Reading an antibody interface with ribosomal protein L29

A helical surface crowded with charges poses an awkward chemical problem. Acidic and basic side chains lie side by side, with small nonpolar patches between them, and a binder must compensate each polar group that it takes out of water. Here that surface belongs to 50S ribosomal protein L29 from Bacillota, and the binder is an antibody Fv. Every structure and binding outcome below comes from computation, not measurement.

Target sequence: MYYTKEELAEAKRQIDSTIHKLQQTLKTLQSKEKAEKCQSQITLARRRVKAFTIASDLIAKEAERQTEESAP

Starting design: VH: QVQLVQSGAEVKKPGASVKVSCKASGYSFIFYYINWMRQAPGQGLEWMGWISGYDGWTTYADKFQGRVTFTLDTSISTAYMELSRLRSDDTAVYYCARGSSSPGYGYFPYWGQGTLVTVSS VL: DVVMTQSPLSLPVTLGQPASISCRSSQSLLLLTGNNLVHWYLQKPGQSPQLLIYLASNRASGVPDRFSGSGSGTDFTLKISRVEAEDVGVYYCMQSWDEPRTFGQGTKLEIK

Folding the sequences together gives this model.
């Protein structure tokens, strides 16, 4: 394995913080008037939430895999 | 198999504090949040807040701000909830729960068995 | 705070019959990603809550397919196609749209 558990944890924390900010952005943009004006911003935020959610899940799975391998 | 095992029941007098432990196993503790809920007898569930297993960052529901403290001991994969200045209406079963792997979804797939805290004069 | 309102609060059901539980939120729980941030739990007598349905319609691991969730925005439904004795308990919806997380009042399902 070439990433430490601490490196994976920090990466996940940064990704999870970003997901939270993007979800807040989506909530703000969901107003009818903002939604009509901000379609490209909404599309980008939706795609990034999806992508970063996948990454967060994969980091958690890799951490579980490393725990199974490192068990004495 | 993810498990959350909580400390035993407590009986306290008004004005005291209680500290409930939640020992996690079966997953990488530092990658998830621990949420705390309570349930008064015959009542529904109430969310108290959460703590990050990674860096101990906390969020408290406003109702409990100033009376509740969440802490960790990551070396033994254990979270703690301390509630101070207890009142009789703090009598409840207190639960810990592990959050979803992606925190943006916010559901609780695994719960501890609960800890009854009784506050009586 | 987001208010979650369940109905009915008491639900007596004959074994083998369907059951339906409603949950209404005080604001939309639908993100533009398509996810509804509402989840369902069952608390069996003497037990801690267990996750049944997450994100409105996804069954949690190990949950029988007689349980289903549906709805979007502010109106959500949990259905049990054929109630079994092991389904007795209190059902809660919960929103994760905002902090604090908030639960419905609970629906007590009983076999009559």
């Amino acid at each position: 394995m070439y990433y430490t558990k601490e490196e994976l944890a920090e990466a996940k924390r940064q990704i999870d913080s970003t997901i939270h900010k993007l979800q807040q952005t989506l909530k703000t943009l969901q107003s009818k008037e903002k939604a009509e004006k901000c379609q490209s911003q909404i599309t980008l935020a939706r795609r990034r939430v999806k992508a970063f959610t996948i990454a967060s899940d994969l980091i958690a799975k890799e951490a579980e895999r490393q725990t199974e391998e490192s068990a004495p | 198999q993810v498990q959350l095992v909580q400390s035993g029941a407590e009986v306290k007098k008004p004005g005291a504090s209680v500290k409930v432990s939640c020992k996690a196993s079966g997953y990488s503790f530092i990658f998830y949040y621990i949420n705390w809920m309570r349930q008064a007898p015959g009542q529904g569930l109430e969310w108290m807040g959460w703590i990050s297993g990674y860096d101990g960052w906390t969020t408290y529901a406003d109702k409990f701000q100033g009376r509740v403290t969440f802490t960790l001991d990551t070396s033994i994969s254990t979270a703690y909830m301390e509630l101070s200045r207890l009142r009789s209406d703090d009598t409840a079963v207190y639960y810990c729960a592990r959050g979803s792997s992606s925190p943006g979804y916010g559901y609780f797939p695994y719960w501890g068995q609960g800890t009854l805290v009784t506050v009586s004069s | 705070d987001v208010v979650m309102t369940q109905s009915p609060l008491s639900l007596p059901v004959t074994l083998g019959q369907p059951a339906s539980i409603s949950c209404r939120s005080s604001q939309s729980l639908l993100l533009l990603t398509g996810n509804n941030l509402v989840h369902w739990y069952l608390q069996k007598p003497g037990q801690s809550p267990q996750l049944l349905i997450y994100l409105a319609s996804n069954r949690a691991s190990g949950v029988p397919d007689r349980f289903s969730g549906s709805g979007s925005g502010t109106d959500f439904t949990l259905k049990i196609s054929r109630v079994e004795a092991e389904d007795v308990g209190v059902y809660y919806c919960m929103q994760s749209w905002d902090e604090p997380r908030t639960f419905g009042q609970g629906t007590k399902l009983e076999i009559k």

Binder residues carry the prefix VH or VL, and numbering is sequential along each chain, not by an antibody scheme. Each step makes one mutation in the parent, the best design so far.

Problem 1. VL V38, in CDR-L1, has no stable contact with the target. Should VL V38→L be considered a downgrade from the parent?

Solution. No, it is predicted to be a lateral move, and the parent stays. Leucine also fails to engage the target, so its extra carbon seems to add nothing.

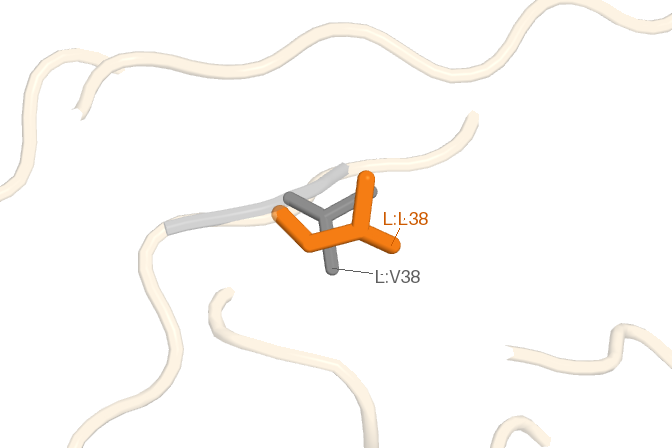
VL V38→L, with the old side chain gray and the new one orange; target residues, blue in these close-ups, are too distant to appear here. Only one of the repeated predictions is pictured each time, with dashes for its possible hydrogen bonds; the text goes by what most predictions agree on, which may be fewer bonds.

Problem 2. VH G104, in CDR-H3, only grazes target Q23. Does VH G104→N disrupt association with the target?

Solution. No, predicted association is promoted, and this variant becomes the parent. Asparagine hydrogen-bonds to the backbone of target D16 and rests against I19, H20 and Q23. Filling this partly polar space apparently outweighs the loss of a salt bridge between VH D55 and target R13.

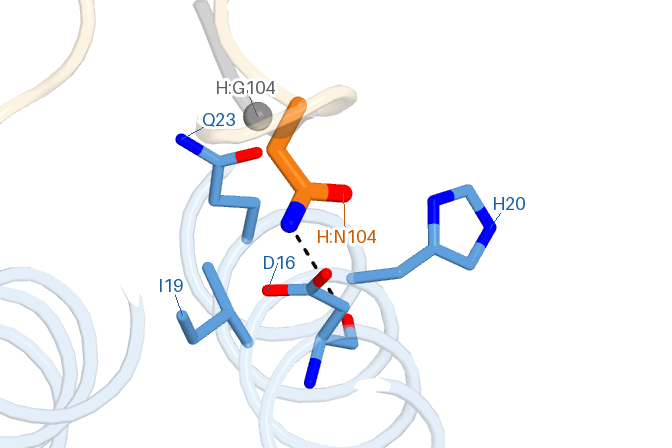
VH G104→N with target D16, I19, H20 and Q23.

Problem 3. VH Y54, in CDR-H2, lies against target A9, E10 and R13 and hydrogen-bonds to E10. Classify VH Y54→W as affinity-enhancing, affinity-reducing or neutral.

Solution. Neutral in the prediction, so tyrosine stays. Tryptophan keeps these contacts and reaches target E6, and the salt bridge from VH D55 to target R13 returns. Either aromatic hydrogen-bond donor seems adequate.

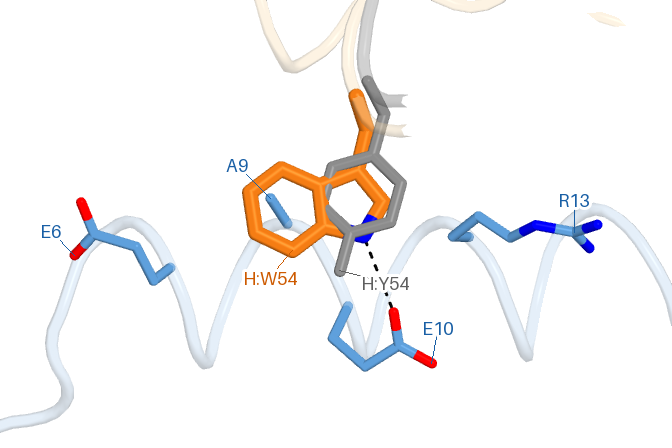
VH Y54→W with target E6, A9, E10 and R13.

Problem 4. VL W97, in CDR-L3, leans on target K27 and hydrogen-bonds to it through its own backbone. Is the VL W97→Y variant predicted to bind more strongly?

Solution. No, it appears comparable and is not kept. Tyrosine preserves both interactions, suggesting that either ring serves. Elsewhere, gains that include a salt bridge from VL D98 to target K27 accompany the loss of VH N104's contacts with target D16 and H20.

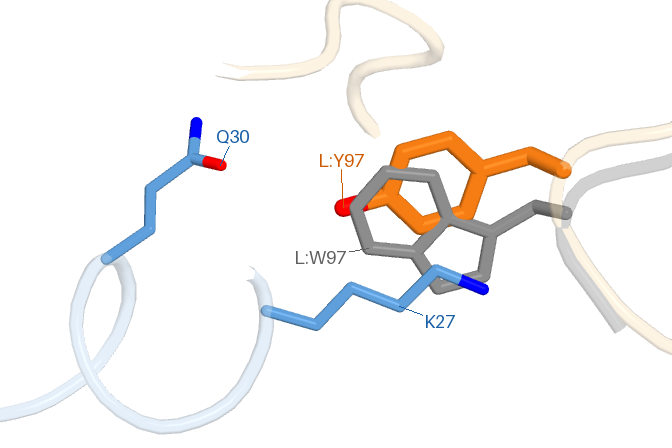
VL W97→Y with target K27 and Q30.

Problem 5. Say what VL W97→D, which replaces that same ring beside target K27, does to the interaction.

Solution. It loosens the modelled interaction and is set aside. Despite its complementary charge, aspartate makes no lasting target contact, and VH N104 lets go of target D16, H20 and Q23. This position probably needs a broad surface against the lysine more than an opposite charge.

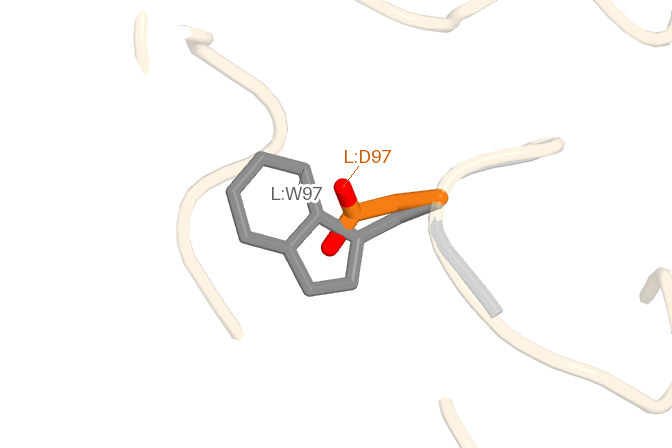
VL W97→D, with the old binder overlaid on the new pose and no target residue near enough to draw.

Problem 6. VH Y54 covers target A9, E10 and R13. Should VH Y54→R be considered a downgrade?

Solution. Yes, a predicted downgrade, and the parent stands. Arginine forms salt bridges with target E6 and E10 and still touches A9 and R13. Those bridges may not repay the loss of the ring, especially with a positive charge now beside target R13.

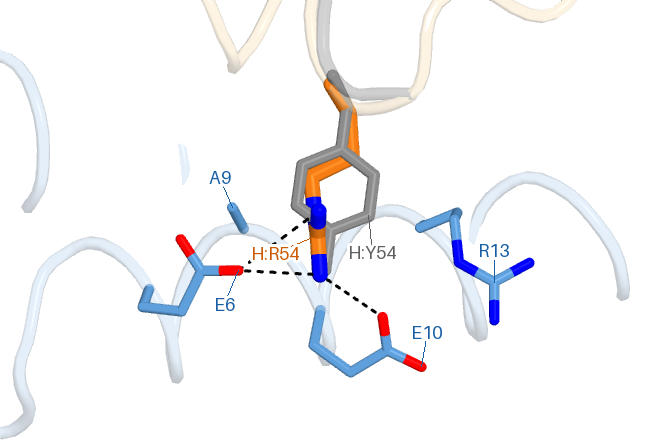
VH Y54→R with target E6, A9, E10 and R13.

Problem 7. VH N104 hydrogen-bonds to the backbone of target D16 and contacts I19, H20 and Q23. Does VH N104→L disrupt association?

Solution. Yes, computed association is disrupted, so asparagine stays. Leucine touches only target Q23 and V49. It is similar in size, but its side chain cannot hydrogen-bond, which suggests that polarity matters here as well as volume.

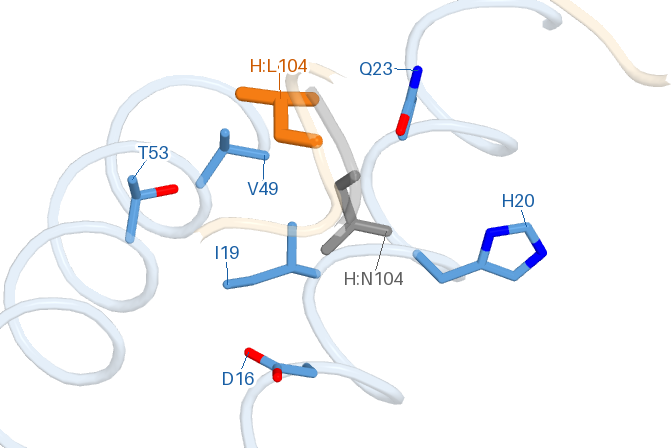
VH N104→L with target D16, I19, H20, Q23, V49 and T53.

Problem 8. Return to VH Y54, spread over target A9, E10 and R13. Does VH Y54→D enhance affinity, reduce it or leave it alone?

Solution. It reduces predicted affinity and is dropped. Aspartate forms a salt bridge with target R13 but gives up the packing and the hydrogen bond to E10. With both charges faring worse and tryptophan tolerated, aromatic coverage is the likely requirement.

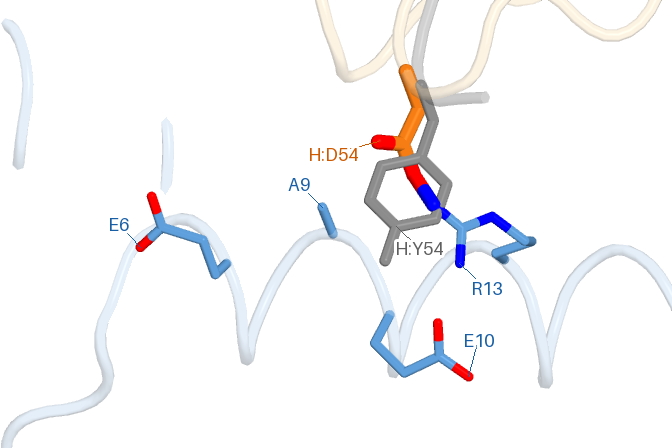
VH Y54→D with target E6, A9, E10 and R13.

Problem 9. VH F31, in CDR-H1, nestles among target K5, L8, A9 and A63. Is the VH F31→W variant predicted to bind more strongly?

Solution. No, it is predicted to bind far more weakly and is discarded. The complex cannot be modelled with confidence, so no contacts can be trusted to explain why. The larger ring may simply not fit.

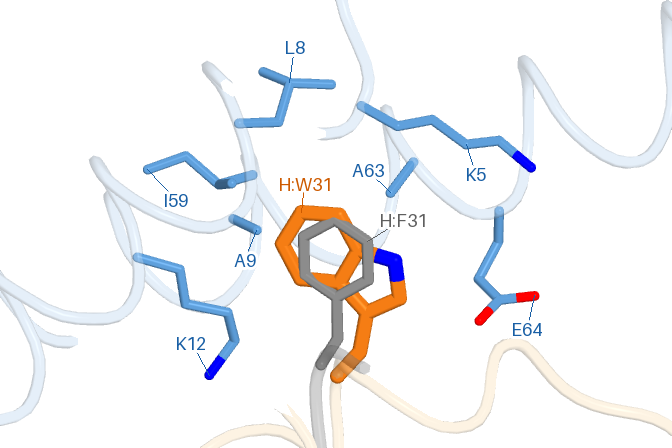
VH F31→W with target K5, L8, A9, K12, I59, A63 and E64.

Problem 10. VL L30, in CDR-L1, hydrogen-bonds through its backbone to target Q30. Say what VL L30→T does to the interaction.

Solution. Nothing notable; the modelled interaction holds, and the parent is unchanged. Threonine makes the same backbone bond, which presumably depends little on the side chain.

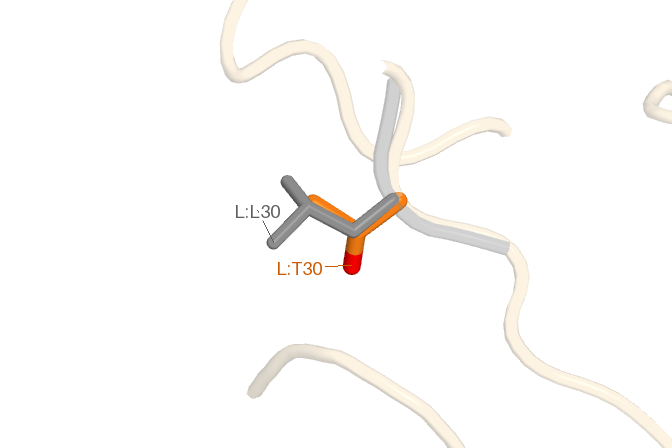
VL L30→T, with no target residue near enough to draw.

Problem 11. VH P103, in CDR-H3, rests on target D16. Should VH P103→K be considered a downgrade?

Solution. Yes, the prediction is a downgrade, and proline stays. Lysine finds no steady partner, even with that acid nearby, and VH F31 loses touch with target K5. Proline may hold the loop in a shape that flexible lysine cannot maintain.

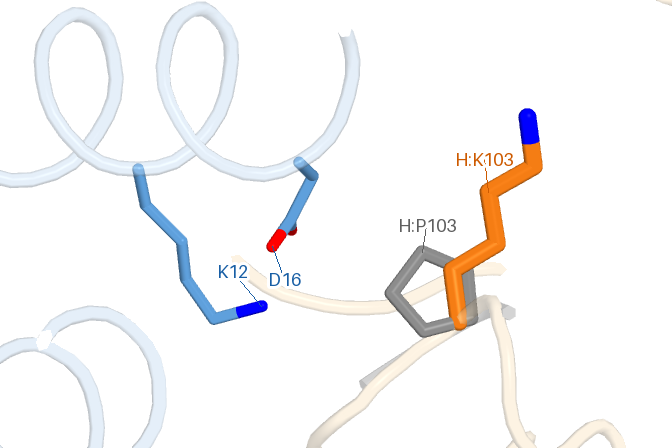
VH P103→K with target K12 and D16.

Problem 12. VH S101, in CDR-H3, makes a backbone hydrogen bond to target K12. Does VH S101→D disrupt association?

Solution. Yes, association is predicted to suffer, so serine remains. Aspartate keeps the bond and touches target A60, but it sits close to target D57. Repulsion between the two acids is the likely cost.

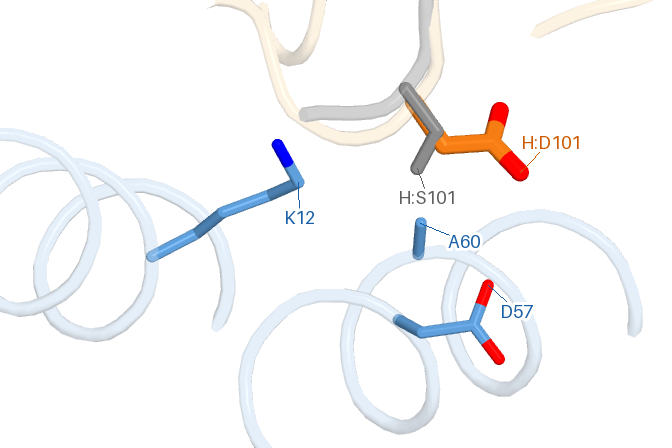
VH S101→D with target K12, D57 and A60.

Problem 13. VH S28, in CDR-H1, hydrogen-bonds to target T67. Classify VH S28→N as affinity-enhancing, affinity-reducing or neutral.

Solution. Neutral as computed, and not carried forward. Asparagine retains that bond, adds one to the backbone of target A63, and lies against K5 and A63. The added contacts bring no evident benefit.

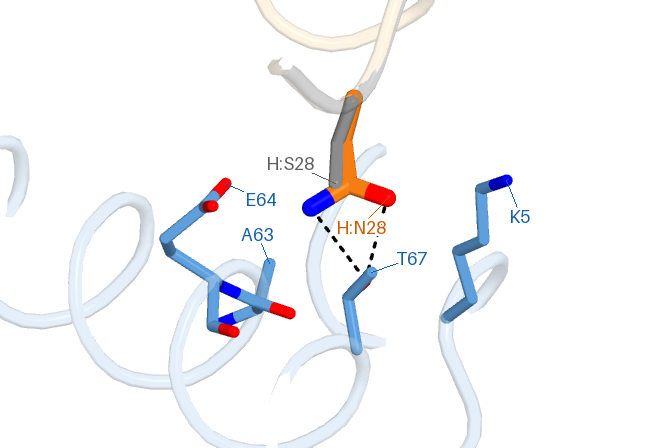
VH S28→N with target K5, A63, E64 and T67.

Problem 14. VH F31 sits among target K5, L8, A9 and A63. Is the VH F31→V variant predicted to bind more strongly?

Solution. No, it appears comparable, and phenylalanine stays. Valine touches target K12 and A60 instead. VH D55 regains its bridge to target R13, while VH N104 loses target D16 and H20. The site seems to accept a smaller nonpolar group much more readily than a larger one.

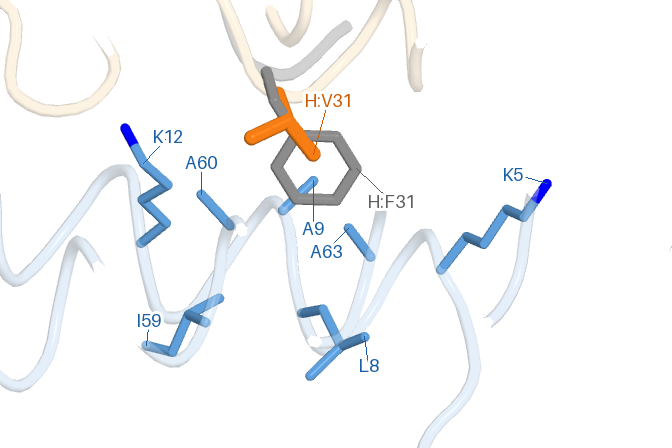
VH F31→V with target K5, L8, A9, K12, I59, A60 and A63.

Problem 15. VH S102, in CDR-H3, lightly brushes target D16, I19 and T53. Say what VH S102→A does to the interaction.

Solution. It tightens the predicted interaction, giving a new parent. Alanine only skims target T53 and S56, so its own contacts do not explain the gain. VH N104 trades target D16 and H20 for a hydrogen bond to Q23. VL L31 gains target L26, VL T33 gains target K50, and VL L32 loses target I42. Removing a poorly paired hydroxyl may let the loops settle differently.

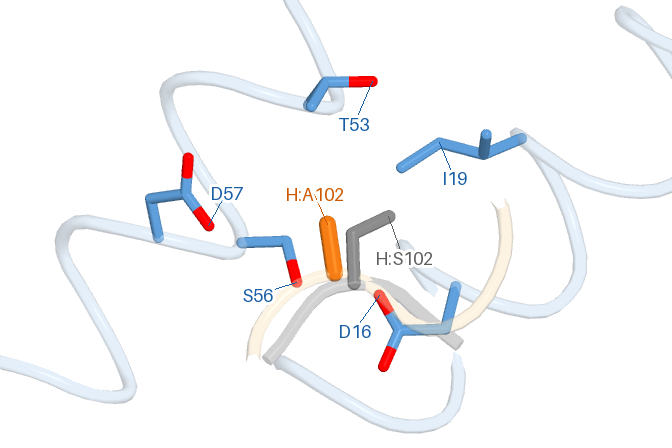
VH S102→A with target D16, I19, T53, S56 and D57.

Problem 16. VH Y32, in CDR-H1, makes only glancing contact with target A60 and E64. Should VH Y32→F be considered a downgrade?

Solution. No, it is essentially a lateral move in the prediction, and the parent stays. Phenylalanine brushes the same residues, although the backbone of VH S28 loses a hydrogen bond to target E64. The tyrosine hydroxyl seems dispensable.

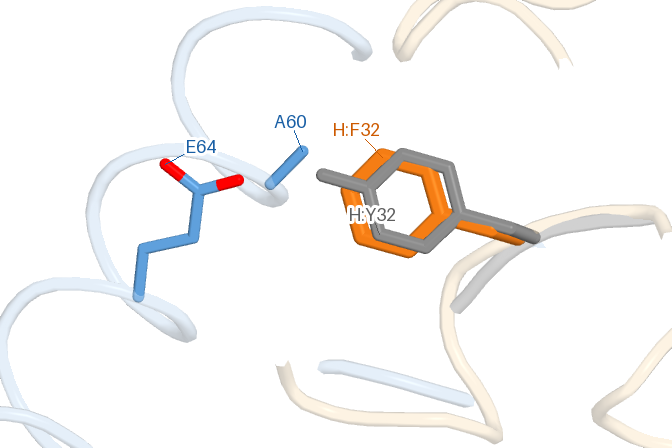
VH Y32→F with target A60 and E64.

Problem 17. VH S52, in CDR-H2, has no persistent target contact. Does VH S52→Y disrupt association?

Solution. No, modelled association is promoted, and the variant becomes the parent. Tyrosine lies against target R13, as VH W57 now does too. VH Y33 gains packing and a hydrogen bond with target D16, while VL T33 loses target K50. The ring probably spans a gap that serine could not and helps position its aromatic neighbours.

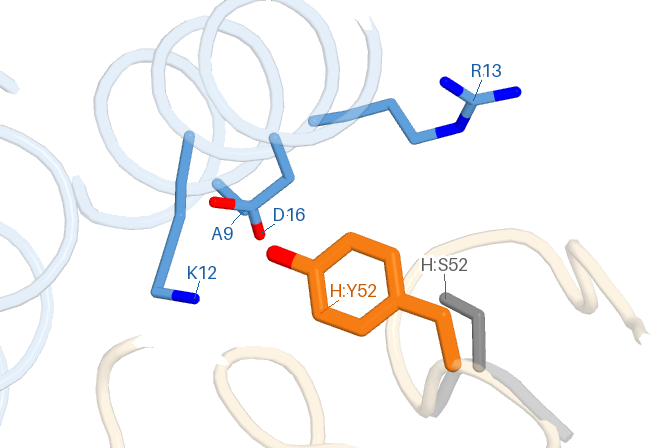
VH S52→Y with target A9, K12, R13 and D16.

Problem 18. VH Y27, in CDR-H1, scarcely reaches target E64. Classify VH Y27→H by its effect on affinity.

Solution. It is predicted to be neutral and is not kept. Histidine is just as peripheral, although VH Y32 now rests on target E64. Position 27 probably contributes little directly.

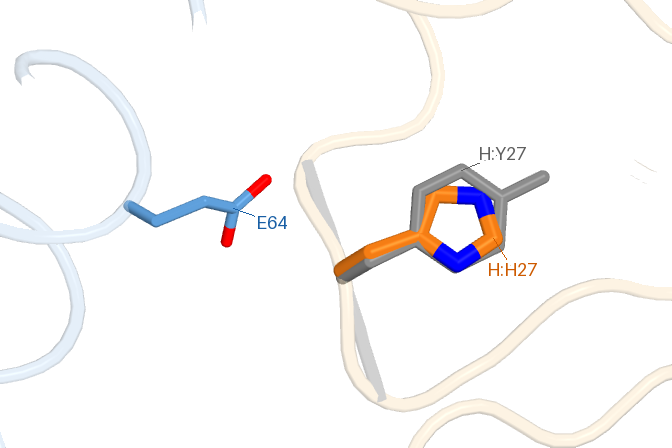
VH Y27→H with target E64.

The best design overall combines VH G104→N, VH S102→A and VH S52→Y. It is predicted to bind far better than the starting design, and its interface is modelled with confidence.

Final design: VH: QVQLVQSGAEVKKPGASVKVSCKASGYSFIFYYINWMRQAPGQGLEWMGWIYGYDGWTTYADKFQGRVTFTLDTSISTAYMELSRLRSDDTAVYYCARGSSAPNYGYFPYWGQGTLVTVSS VL: DVVMTQSPLSLPVTLGQPASISCRSSQSLLLLTGNNLVHWYLQKPGQSPQLLIYLASNRASGVPDRFSGSGSGTDFTLKISRVEAEDVGVYYCMQSWDEPRTFGQGTKLEIK

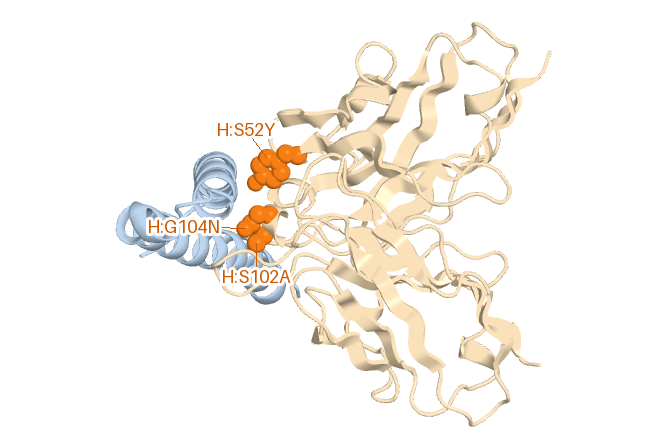
The final complex, with the target pale blue, the binder pale orange and the side chains that differ from the start as orange spheres.

What does this target want from a binder? Around target A9, E10, R13 and D16, the predictions favor aromatic coverage, supplied by VH Y33, Y52, Y54 and W57, with VH D55 pairing with target R13. Tryptophan also serves at VH 54. The neighbouring patch around target L8 and A63 holds VH F31, where valine is tolerated.

In CDR-H3, they favor serine at VH 101 beside target D57, alanine at VH 102, proline at VH 103 against target D16, and an amide at VH 104, which in the final model hydrogen-bonds to target Q23 and T53. The light chain extends the interface through VL L31, L32 and T33 and meets target K27 with an aromatic residue at VL 97 and a salt bridge from VL D98.

The predictions argue against tryptophan at VH 31, leucine at VH 104 and an acid at VH 101. They also disfavor trading a packed ring for a charge at VH 54, VH 103 or VL 97, even when the target offers the opposite charge close by.